Student: The target is a DUF4348 domain-containing protein, with this sequence: MKYLPLFISLLLLSLVSCHSSKKSINKKSNIEDFESFYTKFHKDESFQMSRIKFPLQGKMVDESGDTKWSKQNWLMMKVKIYDIDKKKYKVEYKKSKSTFYQKFWIEGSGFGAEYRFELLNNKWYLVYALDQNL

The starting minibinder is: QRLSYKERALQLVRDVVELENGGPEGAMTDAESAEVMAQIEAMTPDELRRLTHAAQQKLMARRN

In silico complex, binder last:
Amino acid sequence: MKYLPLFISLLLLSLVSCHSSKKSINKKSNIEDFESFYTKFHKDESFQMSRIKFPLQGKMVDESGDTKWSKQNWLMMKVKIYDIDKKKYKVEYKKSKSTFYQKFWIEGSGFGAEYRFELLNNKWYLVYALDQNL
Amino acid sequence: QRLSYKERALQLVRDVVELENGGPEGAMTDAESAEVMAQIEAMTPDELRRLTHAAQQKLMARRN
């Protein structure tokens, strides 16, 4: 079996986006529930992009150096911290009324990621991302 | 022994193939690995970041 075309397809990745949505905006007295936000954030690409505070603090770090985040180079987050396989990964997260911090990494490797979410004007946003591949 | 970024990318691809094929008996052969590595060697940094990200997303999710 030849794997090259299959994995090149994975690489070419596509980001299907553009989902027609017909949602109503809740009244401003409602503070957005974090868990509802977090679930939708990981499932809906256009929603995720709308909830990242650009210019986003943090960076991507790899052997070619540091790269600042932009809308163009953002890589979709699809796995909630709760759903990470803890047999392979160390995970850490902490929630307060207005922040959510998460970190995961593979011990003994240069791979890891950290993210921070904050409540801004009653809505949750991703405000920091650090992605390491060293 | 440390792996370079491109060597780690190859290992991620190998791990995804093993996962998709149901375990160690579906692992990539050395010949297949060499072919994939040649493709990885030709990648730009952006292509490589996208490959490794996609592979990591598949591998880090809990399986049922």

Tutor: Every structure and every effect on binding here is computed, not measured.

Student: Binder N21 hydrogen-bonds to target Y3, and binder M43 grazes target I8. Would binding be better or worse after N21H/M43R?

Tutor: Neither, it is predicted to be similar, so the start remains the current lead. Neither new side chain holds a steady contact, while binder Q57 and M60 gain target V79 and I84. The bond to Y3 seems dispensable, or compensated.

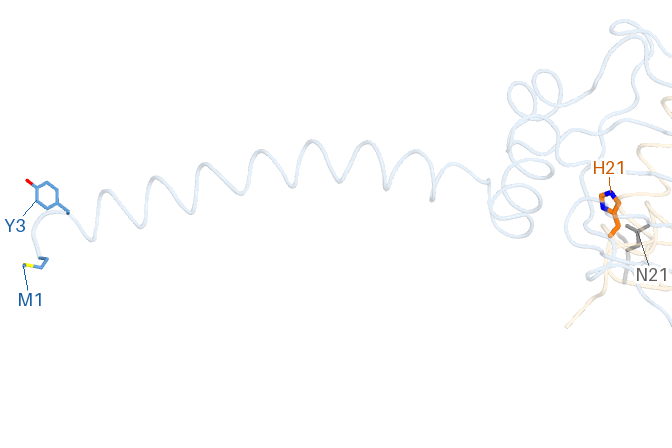
N21H near target M1 and Y3, with the old side chain gray, the new one orange and target residues blue. In every panel, a dashed line is a polar contact in that particular model; the description keeps to bonds found in a majority of the models.

Student: Binder E35, in helix 2, and K58, in helix 3, only brush target L4 and L10. Does E35M/K58R improve binding?

Tutor: No, predicted binding stays about the same, and the current lead stands. Both light contacts fade, suggesting they contribute little.

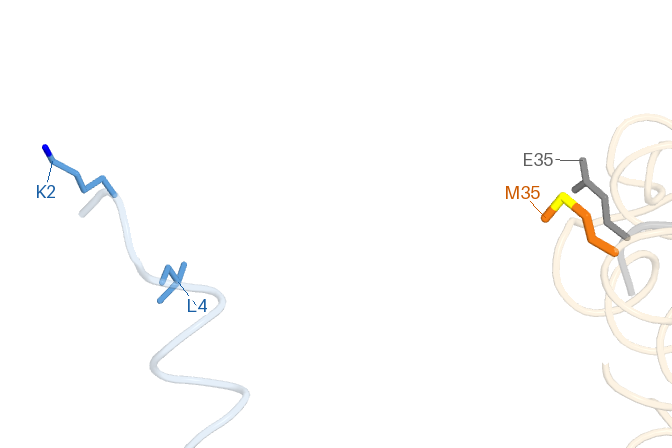
E35M beside target K2 and L4.

Student: Binder L51, Q56 and A61 rest against target L11, F111 and V79, and binder Q57 bonds to the backbone of target K78. True or false: L51R/Q56Y/Q57W/A61P changes binding very little.

Tutor: False; predicted binding deteriorates sharply, and the mutant is dropped. It cannot be placed reliably on the target. A charge at a hydrophobic contact and bulky rings along helix 3 may spoil the fit, but no single mutation can be blamed.

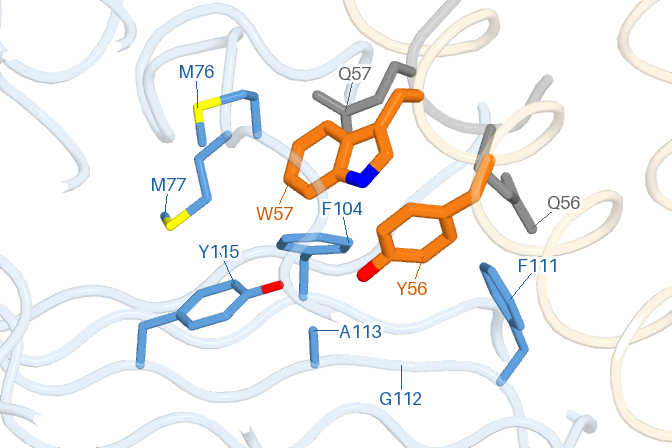
Q56Y/Q57W among target M76, M77, F104, F111 and Y115.

Student: Would binding be better or worse after M43I/Q56H? Binder M43 skims target I8 from a loop, and binder Q56 lies on target F111.

Tutor: Better, by prediction, and this becomes the current lead. Binder I43 has no steady contact, but H56 packs against target Y89 and F111 and hydrogen-bonds to Y89. Binder D15 also gains a salt bridge to target K88, and binder L59 reaches Y89. Histidine is the likelier contributor, since a compact polar ring suits aromatic neighbors with a hydroxyl, though it is not tested alone.

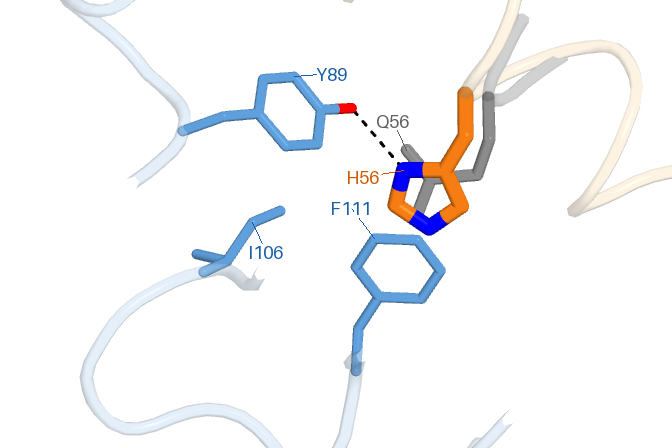
Q56H with target Y89, I106 and F111.

Student: In helix 3, H53 touches target L75, and H53 and Q57 bond to the target backbone at M76 and K78. Does H53V/Q57F improve binding?

Tutor: No, it is predicted to bind far worse, so neither is kept. Binder V53 still touches L75 and binder F57 meets target M77, but neither side chain can hydrogen-bond. The binder shifts and loses contacts with target K88 and Y89, so those backbone bonds may hold the helix in register.

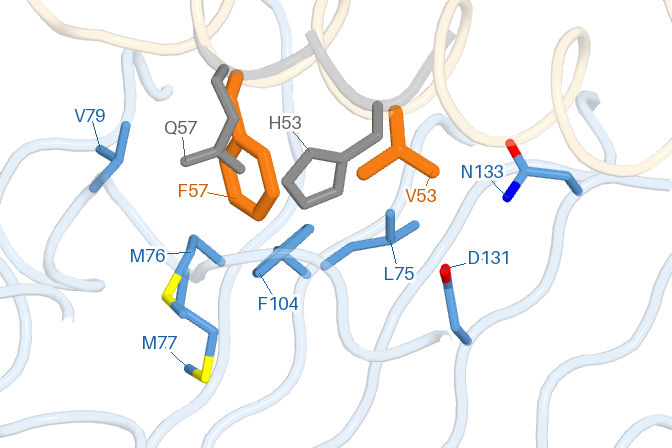
H53V/Q57F near target L75, M76, M77 and V79.

Student: Binder R49 lies against target M60 and L75, while binder A61 grazes target V79 and D83. True or false: R49L/A61V changes binding very little.

Tutor: True, as modelled, and the current lead stays. Binder L49 keeps those partners and adds target N133, and binder V61 settles on V79. The binder shifts, though, losing the salt bridge to target K88, so gains and losses may cancel.

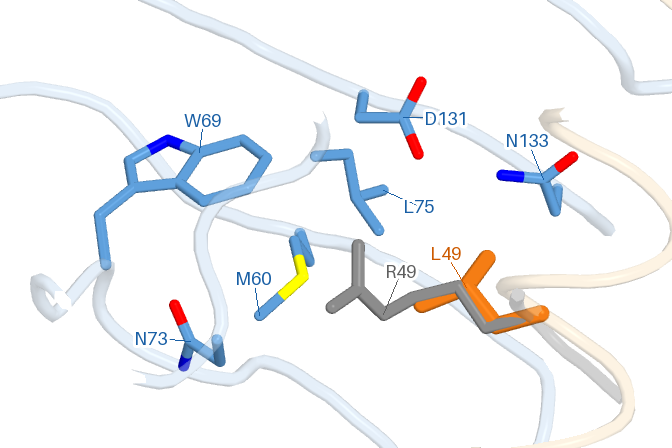
R49L with target M60, W69, N73, L75, D131 and N133.

Student: Would binding be better or worse after Q1S/R49L? That pairs the same helix 3 mutation with one at the binder's first residue, which has no steady contact.

Tutor: Far worse, the prediction says, so it is set aside. Here binder L49 holds only target L75, and contacts with target K88 and Y89 are lost. Binder S1 holds nothing. The contacts do not really explain so large a gap from the previous mutant.

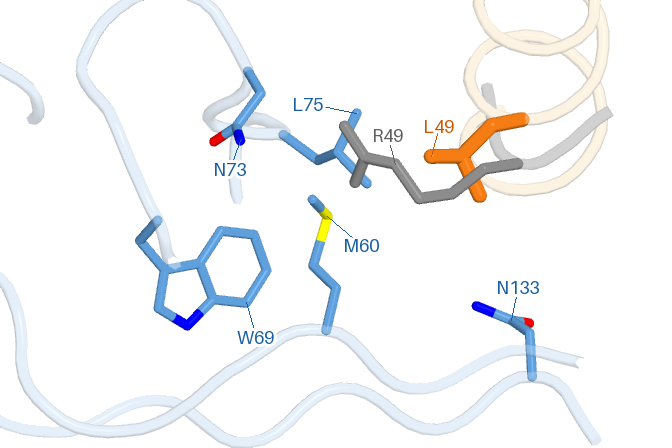
R49L with target M60, W69, N73, L75 and N133.

Student: Binder Y5 and R50 sit on target N133 and L75, binder R8 bonds to the backbone of target L134, and binder H56 engages target Y89 and F111. Does Y5A/R8L/R50D/H56Y improve binding?

Tutor: No, predicted binding is far worse, with no dependable placement, so the current lead stays. Tyrosine may be too large for the histidine's site, but the other mutations also disturb the interface.

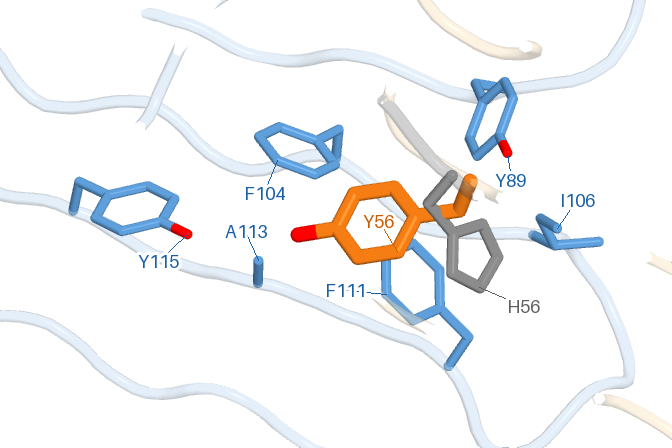
H56Y, laid onto the earlier design's pose, near target Y89, F104, I106 and F111.

Student: Binder H53 holds target L75 and M76, and R62, in the binder's tail, forms a salt bridge with target D83. True or false: H53M/R62L changes binding very little.

Tutor: False; computed binding falls steeply, and neither is kept. Binder M53 touches target L75, F111 and D131, while binder L62 lies along target D83 to D85 with a backbone bond to D83. But the M76 bond and the salt bridge are gone, and the shifted binder loses contacts with target K88 and Y89. Extra packing apparently cannot replace these.

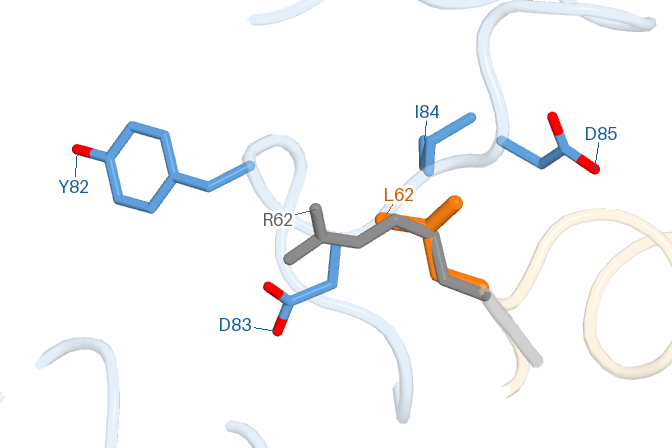
R62L along target Y82, D83, I84 and D85.

Student: Binder Y5, in helix 1, leans on target N133, and binder A61 just reaches target V79 and D83. Better or worse after Y5K/A61S?

Tutor: Neither, binding is expected to be similar, and the current lead is unchanged. Binder K5 and R8 form salt bridges with target D62 and E63, while binder H56 loses its packing against target Y89. Exposed charge pairs often yield little because water competes for them, which may apply here.

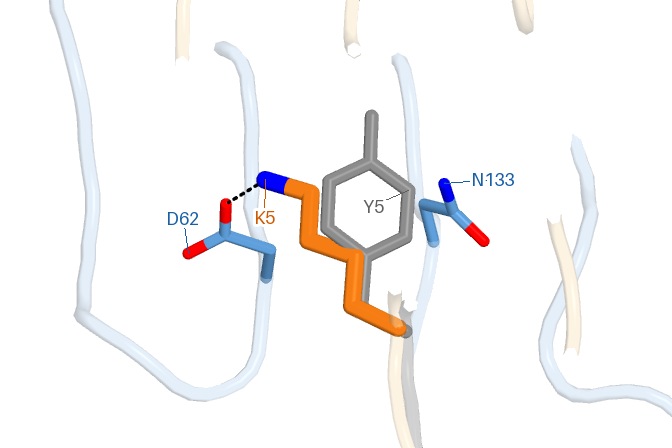
Y5K near target D62 and N133, with the old binder laid onto the new pose.

Student: Does Y5I/L59V improve binding? Besides that tyrosine on target N133, it replaces a helix 3 leucine resting on target Y89.

Tutor: Yes, predicted binding goes up, making this the current lead. Binder I5 contacts target E63 and N133, and binder V59 contacts target K88 and Y89. The binder shifts, and its R8 and Q57 gain hydrogen bonds to target N133 and the M76 backbone. Smaller branched side chains may let it seat more closely, though their shares cannot be separated.

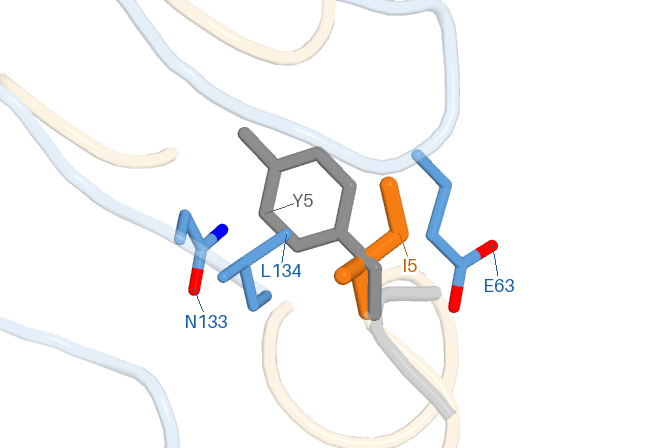
Y5I near target E63, N133 and L134, with the old binder laid onto the new pose.

Student: Binder R8 bonds to target N133 and L134, binder E32 meets target K2 and Y3, and binder T52 brushes N133. Binder M60 nestles among target V79, I84, Y89 and F104. True or false: R8Q/E32V/T52N/M60I changes binding very little.

Tutor: False; predicted binding deteriorates greatly, no reliable complex emerges, and the mutant is discarded. Isoleucine may lack methionine's flexible reach into that hydrophobic pocket, though the other mutations could matter as much.

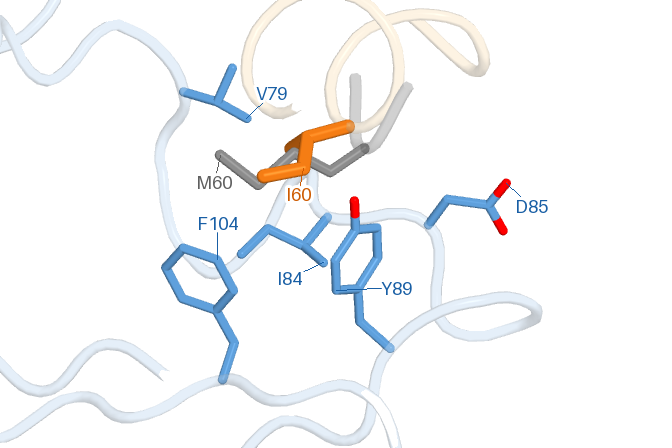
M60I among target V79, I84, D85, Y89 and F104.

Student: Would binding be better or worse after R8L/E32Q/L51D/N64M? Binder R8 and E32 have those same partners, L51 lies on target F7 and L10, and binder N64 has no steady contact.

Tutor: Far worse, according to the prediction, so the current lead holds. Binder L8 reaches target F111 but forfeits arginine's hydrogen bonds, and binder Q32 keeps target Y3 but loses the salt bridge to K2. Binder D51 puts a charge against hydrophobic target F7, a plausible but unproven cause.

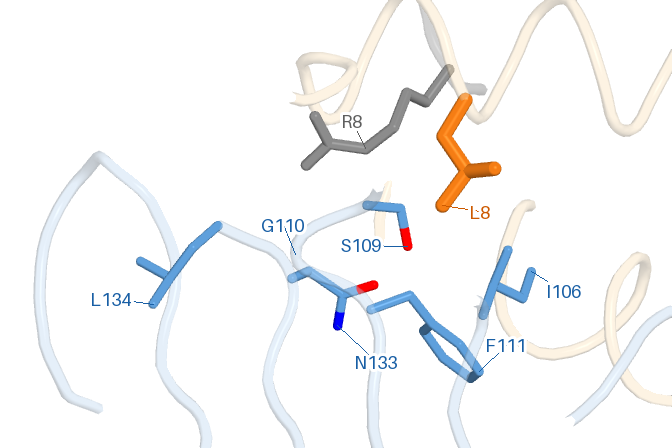
R8L near target I106, S109, F111, N133 and L134.

Student: In helix 2, A34 has no steady partner and Q39 touches target F7. Binder Q57 bonds to the backbone of target M76 and K78, and binder V59 contacts target K88 and Y89. Does A34E/Q39R/Q57E/V59L improve binding?

Tutor: No, it is modelled to bind far worse and is not kept. The binder shifts: its R39 loses contact, E57 retains only target K78, and binder L59 merely grazes its partners. Glutamate lacks glutamine's hydrogen-bond donor, which may explain losing the M76 bond.

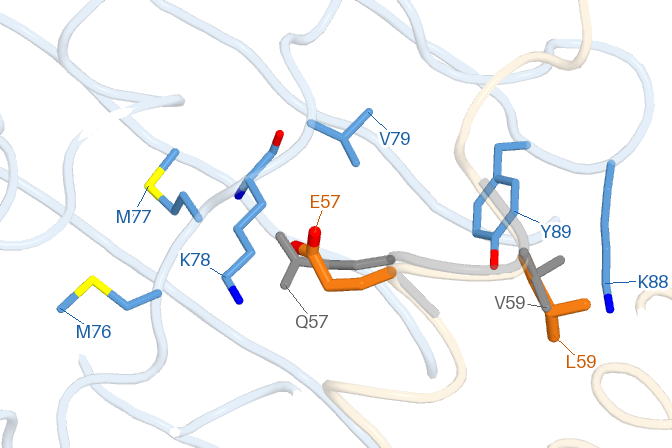
Q57E/V59L with target M76, K78, K88 and Y89.

Student: True or false: R8D/H56F/K58W/V59Y changes binding very little. Binder R8 holds target N133 and L134, binder H56 and V59 share target Y89, and binder K58 skims target L10 and L13.

Tutor: False; predicted binding is far weaker, with no trustworthy placement, and the current lead remains. Phenylalanine cannot make histidine's bond to Y89, and the added rings may crowd helix 3. The charge reversal in helix 1 could also contribute.

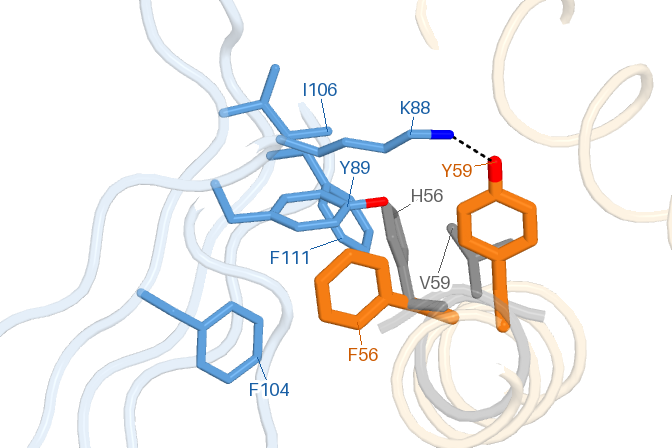
H56F/V59Y among target K88, Y89, F104, I106 and F111.

Student: Binder I5 touches target E63 and N133, and binder R8 bonds to target N133 and L134. In the tail, A61 brushes target V79 and D83, and binder R62 rests on target D85. Better or worse after I5Y/R8F/A61P/R62K?

Tutor: Better, as predicted, so it becomes the current lead. Binder F8 packs against target I106, S109 and F111, and binder Y5 against N133. Binder P61 sits on V79, while binder K62 bonds to the target backbone at Y82 and D83. A ring plausibly suits the largely hydrophobic patch, and proline may steady the tail, but no mutation is isolated.

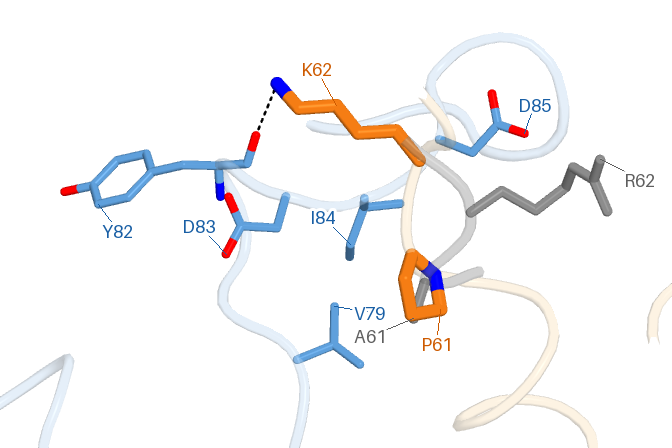
A61P/R62K beside target V79, Y82, D83, I84 and D85.

Student: Which design ranks best overall?

Tutor: That one, predicted to bind far better than the start. It carries R8F/M43I/Q56H/L59V/A61P/R62K: QRLSYKEFALQLVRDVVELENGGPEGAMTDAESAEVMAQIEAITPDELRRLTHAAHQKVMPKRN

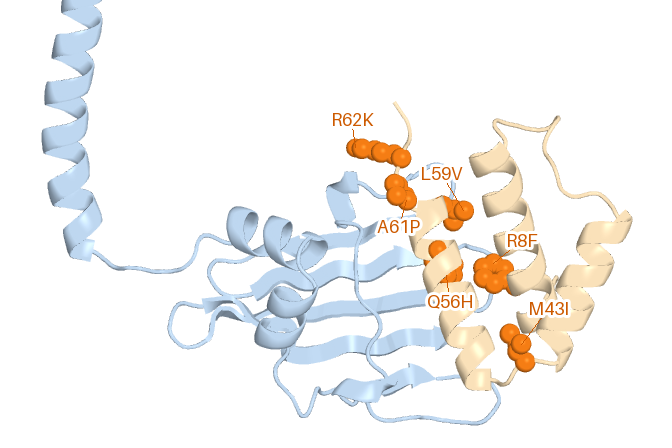
The whole final complex, with the target pale blue, the binder pale orange and side chains that differ from the start as orange spheres.

Student: What does this target want from a binder?

Tutor: The predictions favor an interface carried by helix 3 and the tail. Binder H53 and Q57 supply polar side chains for the target backbone at M76 and K78, while binder R49 and R50 cover target L75. Around target Y89, the preference is for a compact, hydrogen-bonding ring at binder position 56, a small branched residue at 59, and methionine at 60 reaching target V79 and F104.

The best design adds proline at 61 and lysine at 62 along target V79 to D85. Its helix 1 offers an aromatic ring at 8 for target I106 and F111, and an acid at 15 for target K88.

The predictions disfavor hydrophobic replacements at binder positions 53 and 57, larger rings at 56, and a charge at 51. Those cautions come from combined mutations, so each is an inference.